# A minibinder against a chorismate mutase domain-containing protein

We start with a helical minibinder of 65 residues, lying with its first two helices against our target, a chorismate mutase domain-containing protein from Bacilli. The structures and binding outcomes we will discuss are all computer predictions, not measurements.

Here is the target: MLEEQYQKIDGIDQQLAALFEQRMAVVDEIAQIKFDNQIGLTNIQREKAVMDQRLAAVEEPKFEPYIVDLYQTMILIAKQYQVKKMKALKEQAEA

And here is the starting design, our current lead: RSNADELRIMREIYQEALNQGYTYDEADEGFELFYDYIDDIPDDTSDDEVVDMILKALKELEANQ

Here is the predicted structure of the unmutated complex.
């Protein structure tokens, strides 16, 4: 019944996962730079710009609330990763 | 705790710190305090109790500056 739809989602998810890994690789680089230069975790102007760019790119209005939720969550996941990495870097520097 | 549980708690810490008038930098300190204490917080502690503990620690940190 739903096999065709599941196959379509599986293909889409492969692309999403690859792009998300690329995004997290950049987040990892950003965390290193923030640690090295004593830059704070949150850049609110950047977070607002990211959200505004995604909202401007929405072509199907019914999906807009879900895209907002996705990007709010991805920004928070990136902060979670950065906090953990920067803590580990601090512990290494103090060892 | 799972990463998803931690993420949920981080979201609440951030929002509550901003609601109490902390700056973004101070709210970020709340995240750091959470990860500093996470191994000492029993897994059965409710989200609200964890958030209260971290906000209390944040308040004490601010008072010592």

On the binder's first helix, Asn3 and Glu6 make polar contacts with target Gln80 and Lys84. Leu7, Met10 and Arg11 cover the stretch from target Thr73 to Gln80. On the second helix, Tyr24, Asp28 and Phe31 meet the target around Leu41, Thr42 and Ile44, while Tyr35 rests against target Val83 and Lys84.

## p.Tyr14Leu/p.Tyr24Val/p.Asp28Leu/p.Asp36Tyr

This variant's interface is likely worse than the current lead's, so we leave it. Binder Tyr24 lay against target Thr42 and Ile44, and Asp28 hydrogen-bonded to that threonine, which a leucine side chain cannot do. The other two positions only grazed the target. With four mutations and no reliable pose, we cannot assign blame.

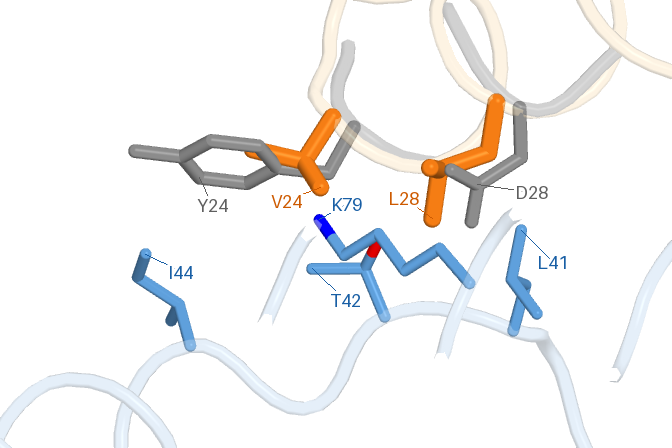
Here p.Asp28Leu/p.Tyr24Val is overlaid on the earlier pose, with old side chains gray, new ones orange, and target Leu41, Thr42, Ile44 and Lys79 blue. In every panel, a dashed line is a polar contact in that particular model; the text follows the consensus of the predictions, so the two can differ.

## p.Glu6Tyr/p.Tyr24His/p.Tyr35Leu/p.Asp36Thr

If the binder takes on these mutations, engagement will likely be preserved, and the current lead stays. Binder Glu6 and Tyr35 both hydrogen-bonded to target Gln80, and tyrosine cannot reproduce Glu6's salt bridge to target Lys84. The new pose is uncertain, and the contacts do not explain this tolerance.

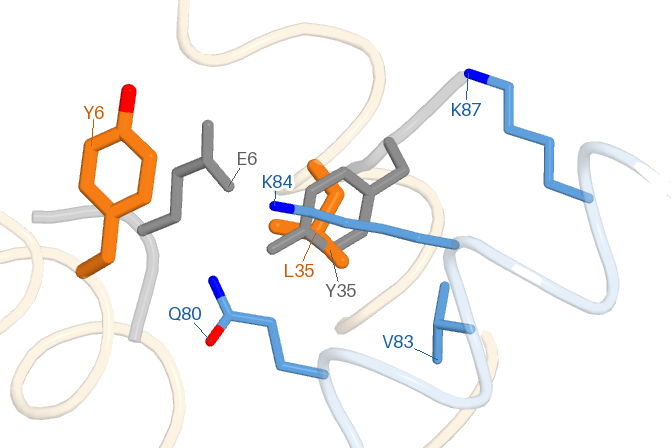
We see p.Tyr35Leu/p.Glu6Tyr beside target Gln80, Val83, Lys84 and Lys87.

## p.Asp28Ser

This mutation leaves predicted affinity about as it is, and we do not keep it. The aspartate touched target Leu41 and hydrogen-bonded to Thr42. Serine's hydroxyl might substitute, but the variant cannot be placed with confidence.

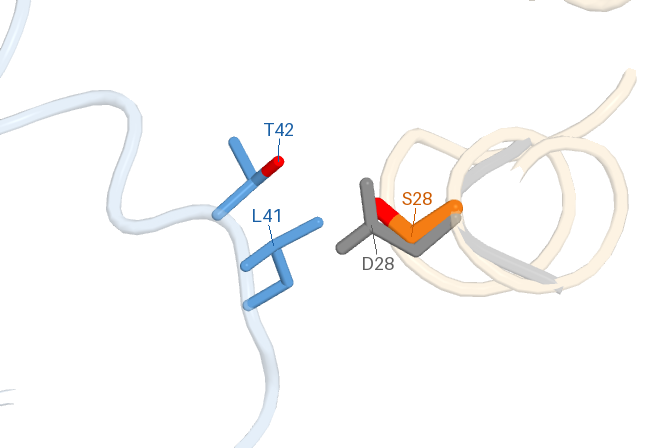
Overlaid on the earlier pose, p.Asp28Ser appears with target Leu41 and Thr42.

## p.Leu7Glu/p.Arg11Lys/p.Tyr14Trp/p.Asp36Asn

Under these mutations, modelled binding is worse, so we discard them. Binder Leu7 nestled against target Leu76, Ile77 and Gln80, while Arg11 hydrogen-bonded to target Thr73. A charge on that largely hydrophobic patch is plausibly costly, although we have neither a dependable pose nor an isolated mutation.

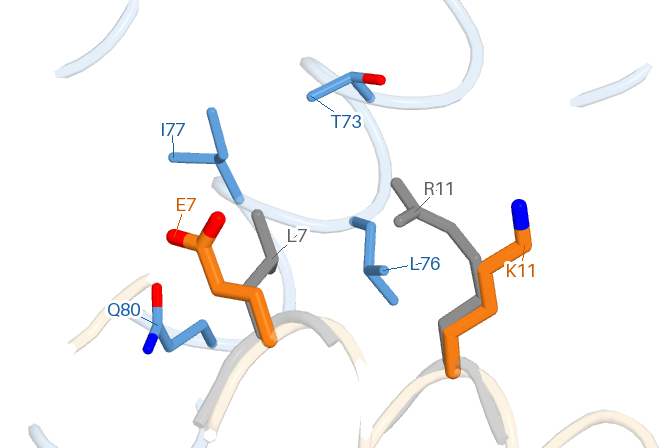
Here p.Leu7Glu/p.Arg11Lys is superimposed on the earlier pose, beside target Thr73, Leu76, Ile77 and Gln80.

## p.Tyr24Glu

This mutant should bind more avidly, and it becomes the current lead. Tyrosine leaned on target Thr42 and Ile44. Glutamate keeps the Ile44 contact and adds a salt bridge to target Lys48. Nearby, binder Asp28 gains a salt bridge to target Lys79, though it also approaches the target's negatively charged Glu47. The new charge pairs probably contribute to the gain.

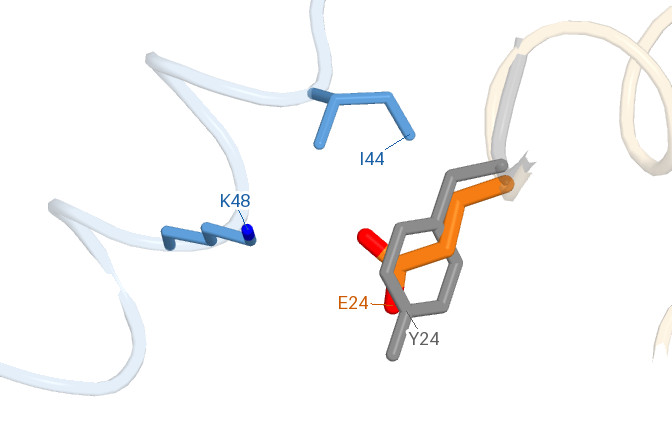
With the old binder overlaid on the new pose, p.Tyr24Glu appears beside target Ile44 and Lys48.

## p.Leu7Ser

The model suggests that this mutation lowers affinity, so leucine stays. No trustworthy pose emerges, but a small, polar serine presumably cannot cover target Leu76 and Ile77 as leucine does.

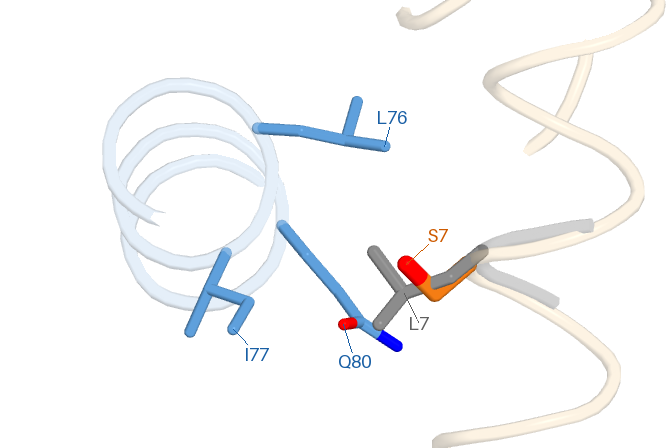
We see p.Leu7Ser opposite target Leu76, Ile77 and Gln80.

## p.Asn3Glu/p.Phe31Tyr/p.Glu32Gln/p.Asp39Asn

This interface is likely far worse than the current lead's, and we set it aside. All four binder residues made contacts: Asn3 with target Gln80 and Lys84, Phe31 with target Leu76 and Lys79, Glu32 with target Leu41, and Asp39 with target Lys87. Neutralizing that last one, a salt bridge, may hurt, but the pose is unresolved and the effects are entangled.

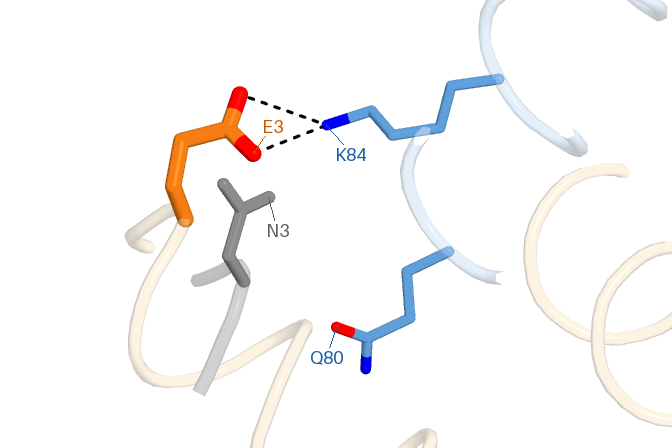
Here p.Asn3Glu appears with target Gln80 and Lys84.

## p.Asn3Ile

With isoleucine here, engagement will likely be impaired, so we keep asparagine. The backbone hydrogen bond with target Gln80 survives, but the packing against it and the hydrogen bond to target Lys84 disappear. That suggests the amide side chain does useful work.

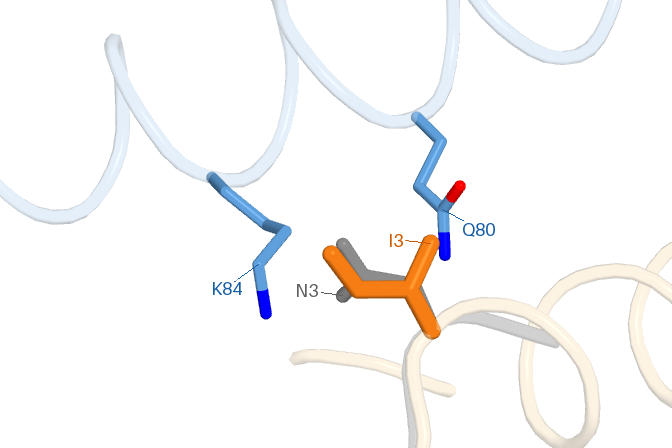
We see p.Asn3Ile next to target Gln80 and Lys84.

## p.Asp25Glu/p.Phe31Gln/p.Glu32Ile/p.Glu62Val

This combination greatly improves predicted affinity and becomes the current lead. The binder's longer Glu25 now rests on target Ile44. Gln31 trades phenylalanine's packing for a hydrogen bond to target Lys79. Where Glu32 touched only target Leu41, Ile32 also reaches target Thr42 and Val83, a sensible setting for a hydrophobic side chain.

Binder Val62, on the third helix, makes no lasting contact. Elsewhere, binder Met10 picks up target Lys79, and Tyr35 loses its hydrogen bond to target Gln80. This variant alone cannot apportion the credit.

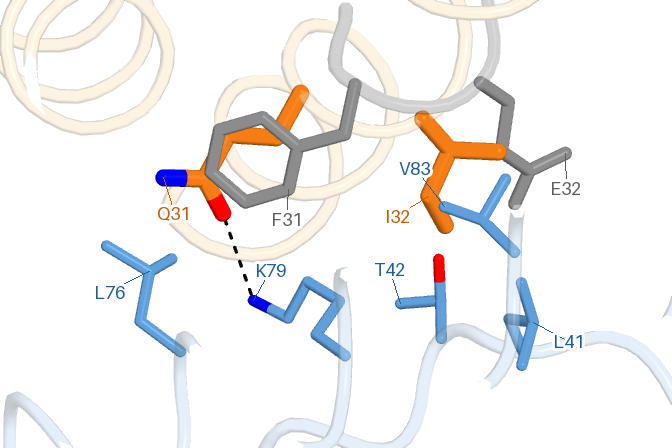
Here p.Phe31Gln/p.Glu32Ile sits among target Leu41, Thr42, Leu76, Lys79 and Val83.

## p.Ile32Lys

Under this mutation, computed binding is far worse, and isoleucine stays. Lysine holds on to target Leu41 but lets go of Thr42 and Val83, while binder Glu24 slips off target Ile44. Now we have isolated position 32, and it appears to favor hydrophobic packing between the target's loop and helix.

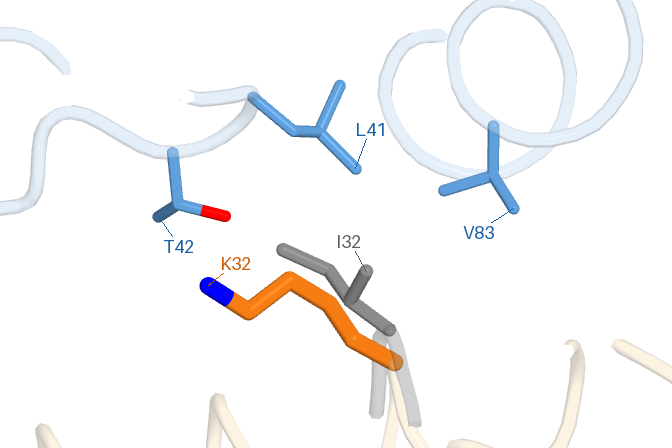
We see p.Ile32Lys beside target Leu41, Thr42 and Val83.

## p.Tyr35Val

This mutant should bind much as the current lead does, and it is not carried forward. Valine still lies against target Val83 and Lys84, and the backbone hydrogen bond with target Lys87 passes to binder Asp36. The aromatic ring seems dispensable.

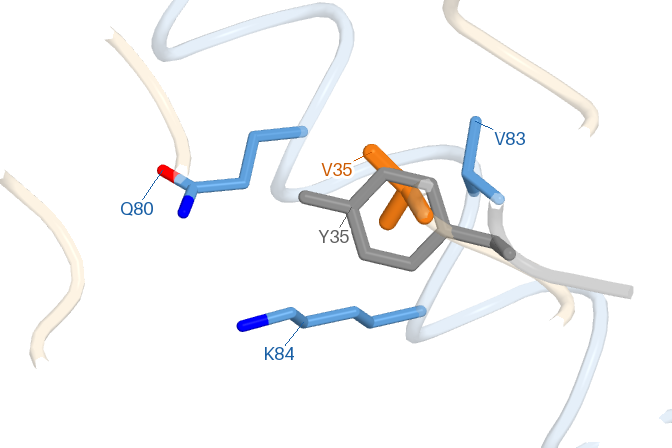
Here p.Tyr35Val faces target Gln80, Val83 and Lys84.

## p.Glu6Asn

The model puts affinity far lower with this mutation, so glutamate stays. Shorter and uncharged, asparagine loses the salt bridge to target Lys84 and the hydrogen bond to Gln80, which it merely brushes. Those bonds seem important in this lead, although tyrosine was tolerated here alongside other mutations in the starting design.

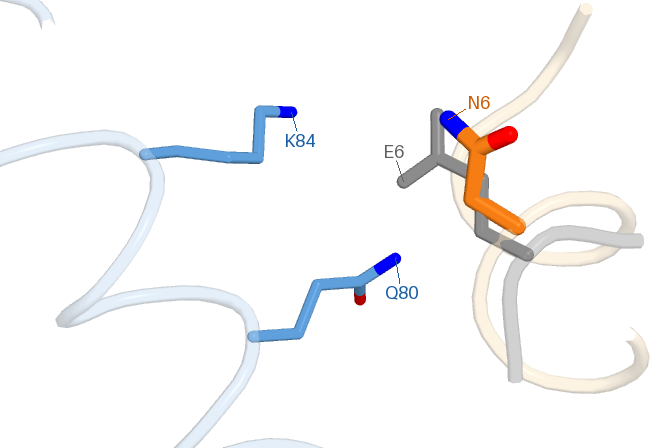
We see p.Glu6Asn with target Gln80 and Lys84.

## p.Glu24Tyr/p.Glu29Gln/p.Tyr35Val/p.Asp44Ser

This interface is likely on a par with the current lead's, so we change nothing. Binder position 24 loses its salt bridge to target Lys48, and position 29 its hydrogen bond to target Thr42. Val35 maintains its packing, and the binder's loop residue 44 has no stable contact either way. The contacts do not explain why these losses cost so little, and Glu24's advantage may depend on its surroundings.

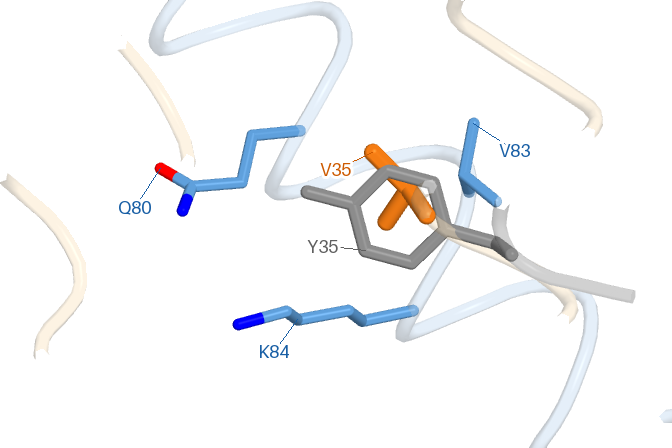
From this variant, p.Tyr35Val appears with target Gln80, Val83 and Lys84.

## p.Leu7Ser

If the current lead takes on this serine, engagement will likely be severely impaired, so again we keep leucine. This time we have a pose: serine only skims target Leu76 and Gln80 and loses Ile77, which supports our inference that hydrophobic bulk matters here.

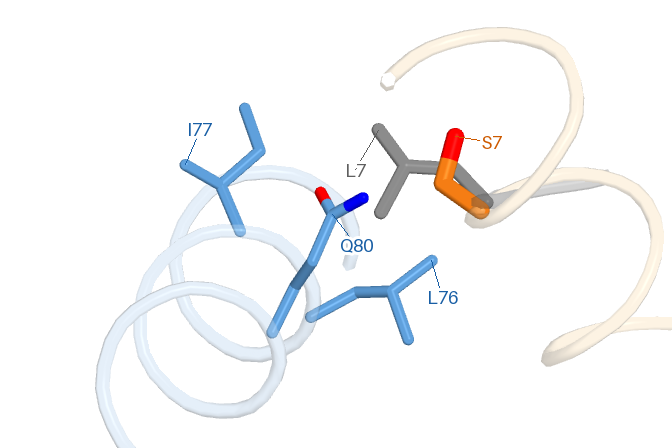
Here p.Leu7Ser is drawn with target Leu76, Ile77 and Gln80.

## p.Glu24Tyr/p.Glu25Asp/p.Gln31Phe/p.Ile32Glu

Restoring these four starting residues sharply weakens predicted affinity, and the current lead stands. Their bonds to target Lys48 and Lys79 vanish, and binder positions 25 and 32 scarcely reach the target. Binder Tyr35 regains its hydrogen bond to target Gln80, as it also does with p.Glu6Asn and the latest p.Leu7Ser, but that rescues none of them.

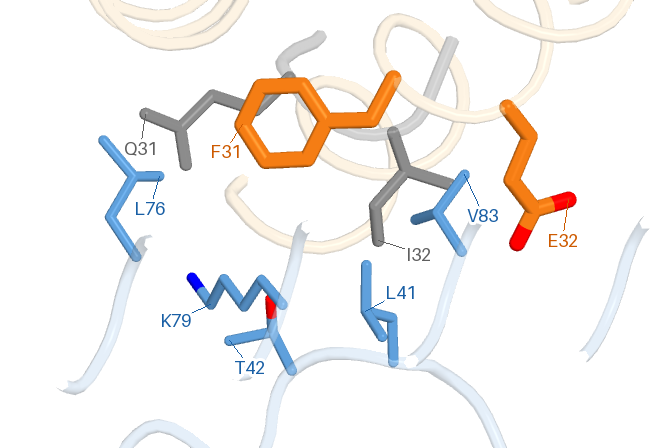
We see p.Gln31Phe/p.Ile32Glu among target Leu41, Thr42, Leu76, Lys79 and Val83.

## p.Asp28Ser

This mutant should bind more avidly than the current lead, and we adopt it. Aspartate formed a salt bridge with target Lys79 but sat near target Glu47. Serine gives up contact with target Ile44, yet hydrogen-bonds to both Thr42 and Lys79 without carrying a charge. Relief of repulsion is a plausible reason, and it fits the neutral outcome in the starting design, where that close approach to Glu47 was not seen.

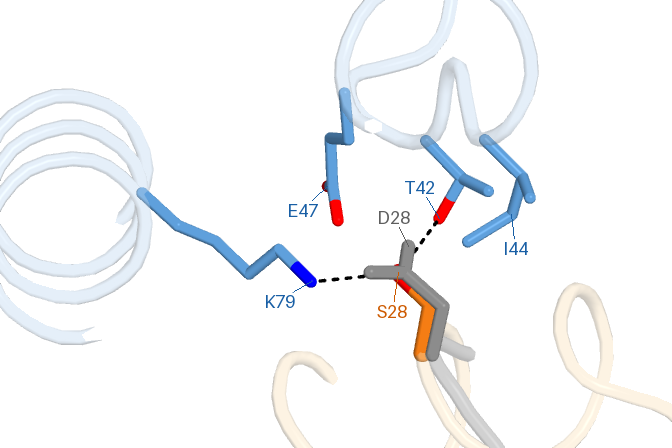
Here p.Asp28Ser appears with target Thr42, Ile44, Glu47 and Lys79.

## p.Tyr24Glu/p.Asp25Glu/p.Asp28Ser/p.Phe31Gln/p.Glu32Ile/p.Glu62Val

Together, these retained mutations give our best design, with a confidently modelled interface and far better predicted binding than the start.

Here is its sequence: RSNADELRIMREIYQEALNQGYTEEEASEGQILFYDYIDDIPDDTSDDEVVDMILKALKELVANQ

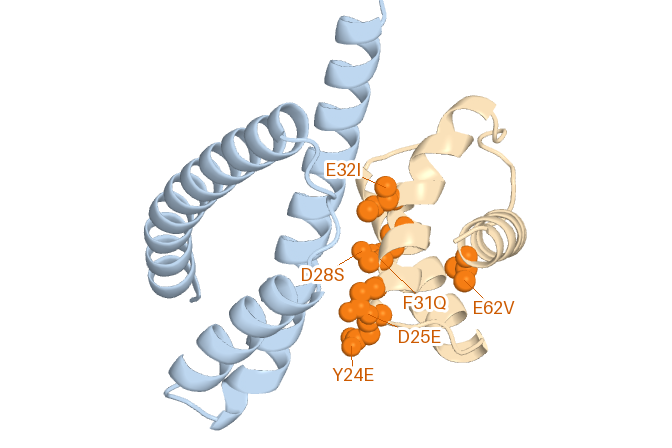
The whole final complex shows the target in pale blue, the binder in pale orange, and side chains changed from the start as orange spheres.

So what does this target want? The predictions favor two hydrophobic anchors on the binder: Leu7 against target Leu76 and Ile77, and Ile32 against target Leu41 and Val83. Binder position 35 adds packing with either tyrosine or valine.

Around those anchors, they favor polar partners: binder Asn3 and Glu6 for target Gln80 and Lys84, and a small, neutral Ser28 for target Thr42 and Lys79. Binder Glu24, facing target Lys48, seems to help in some settings, while binder Glu25, Gln31 and Asp39 fit well but are never tested alone.

They argue against shrinking or charging the anchors, making position 3 hydrophobic, swapping Glu6 for a short amide, or leaving a negative charge beside target Glu47.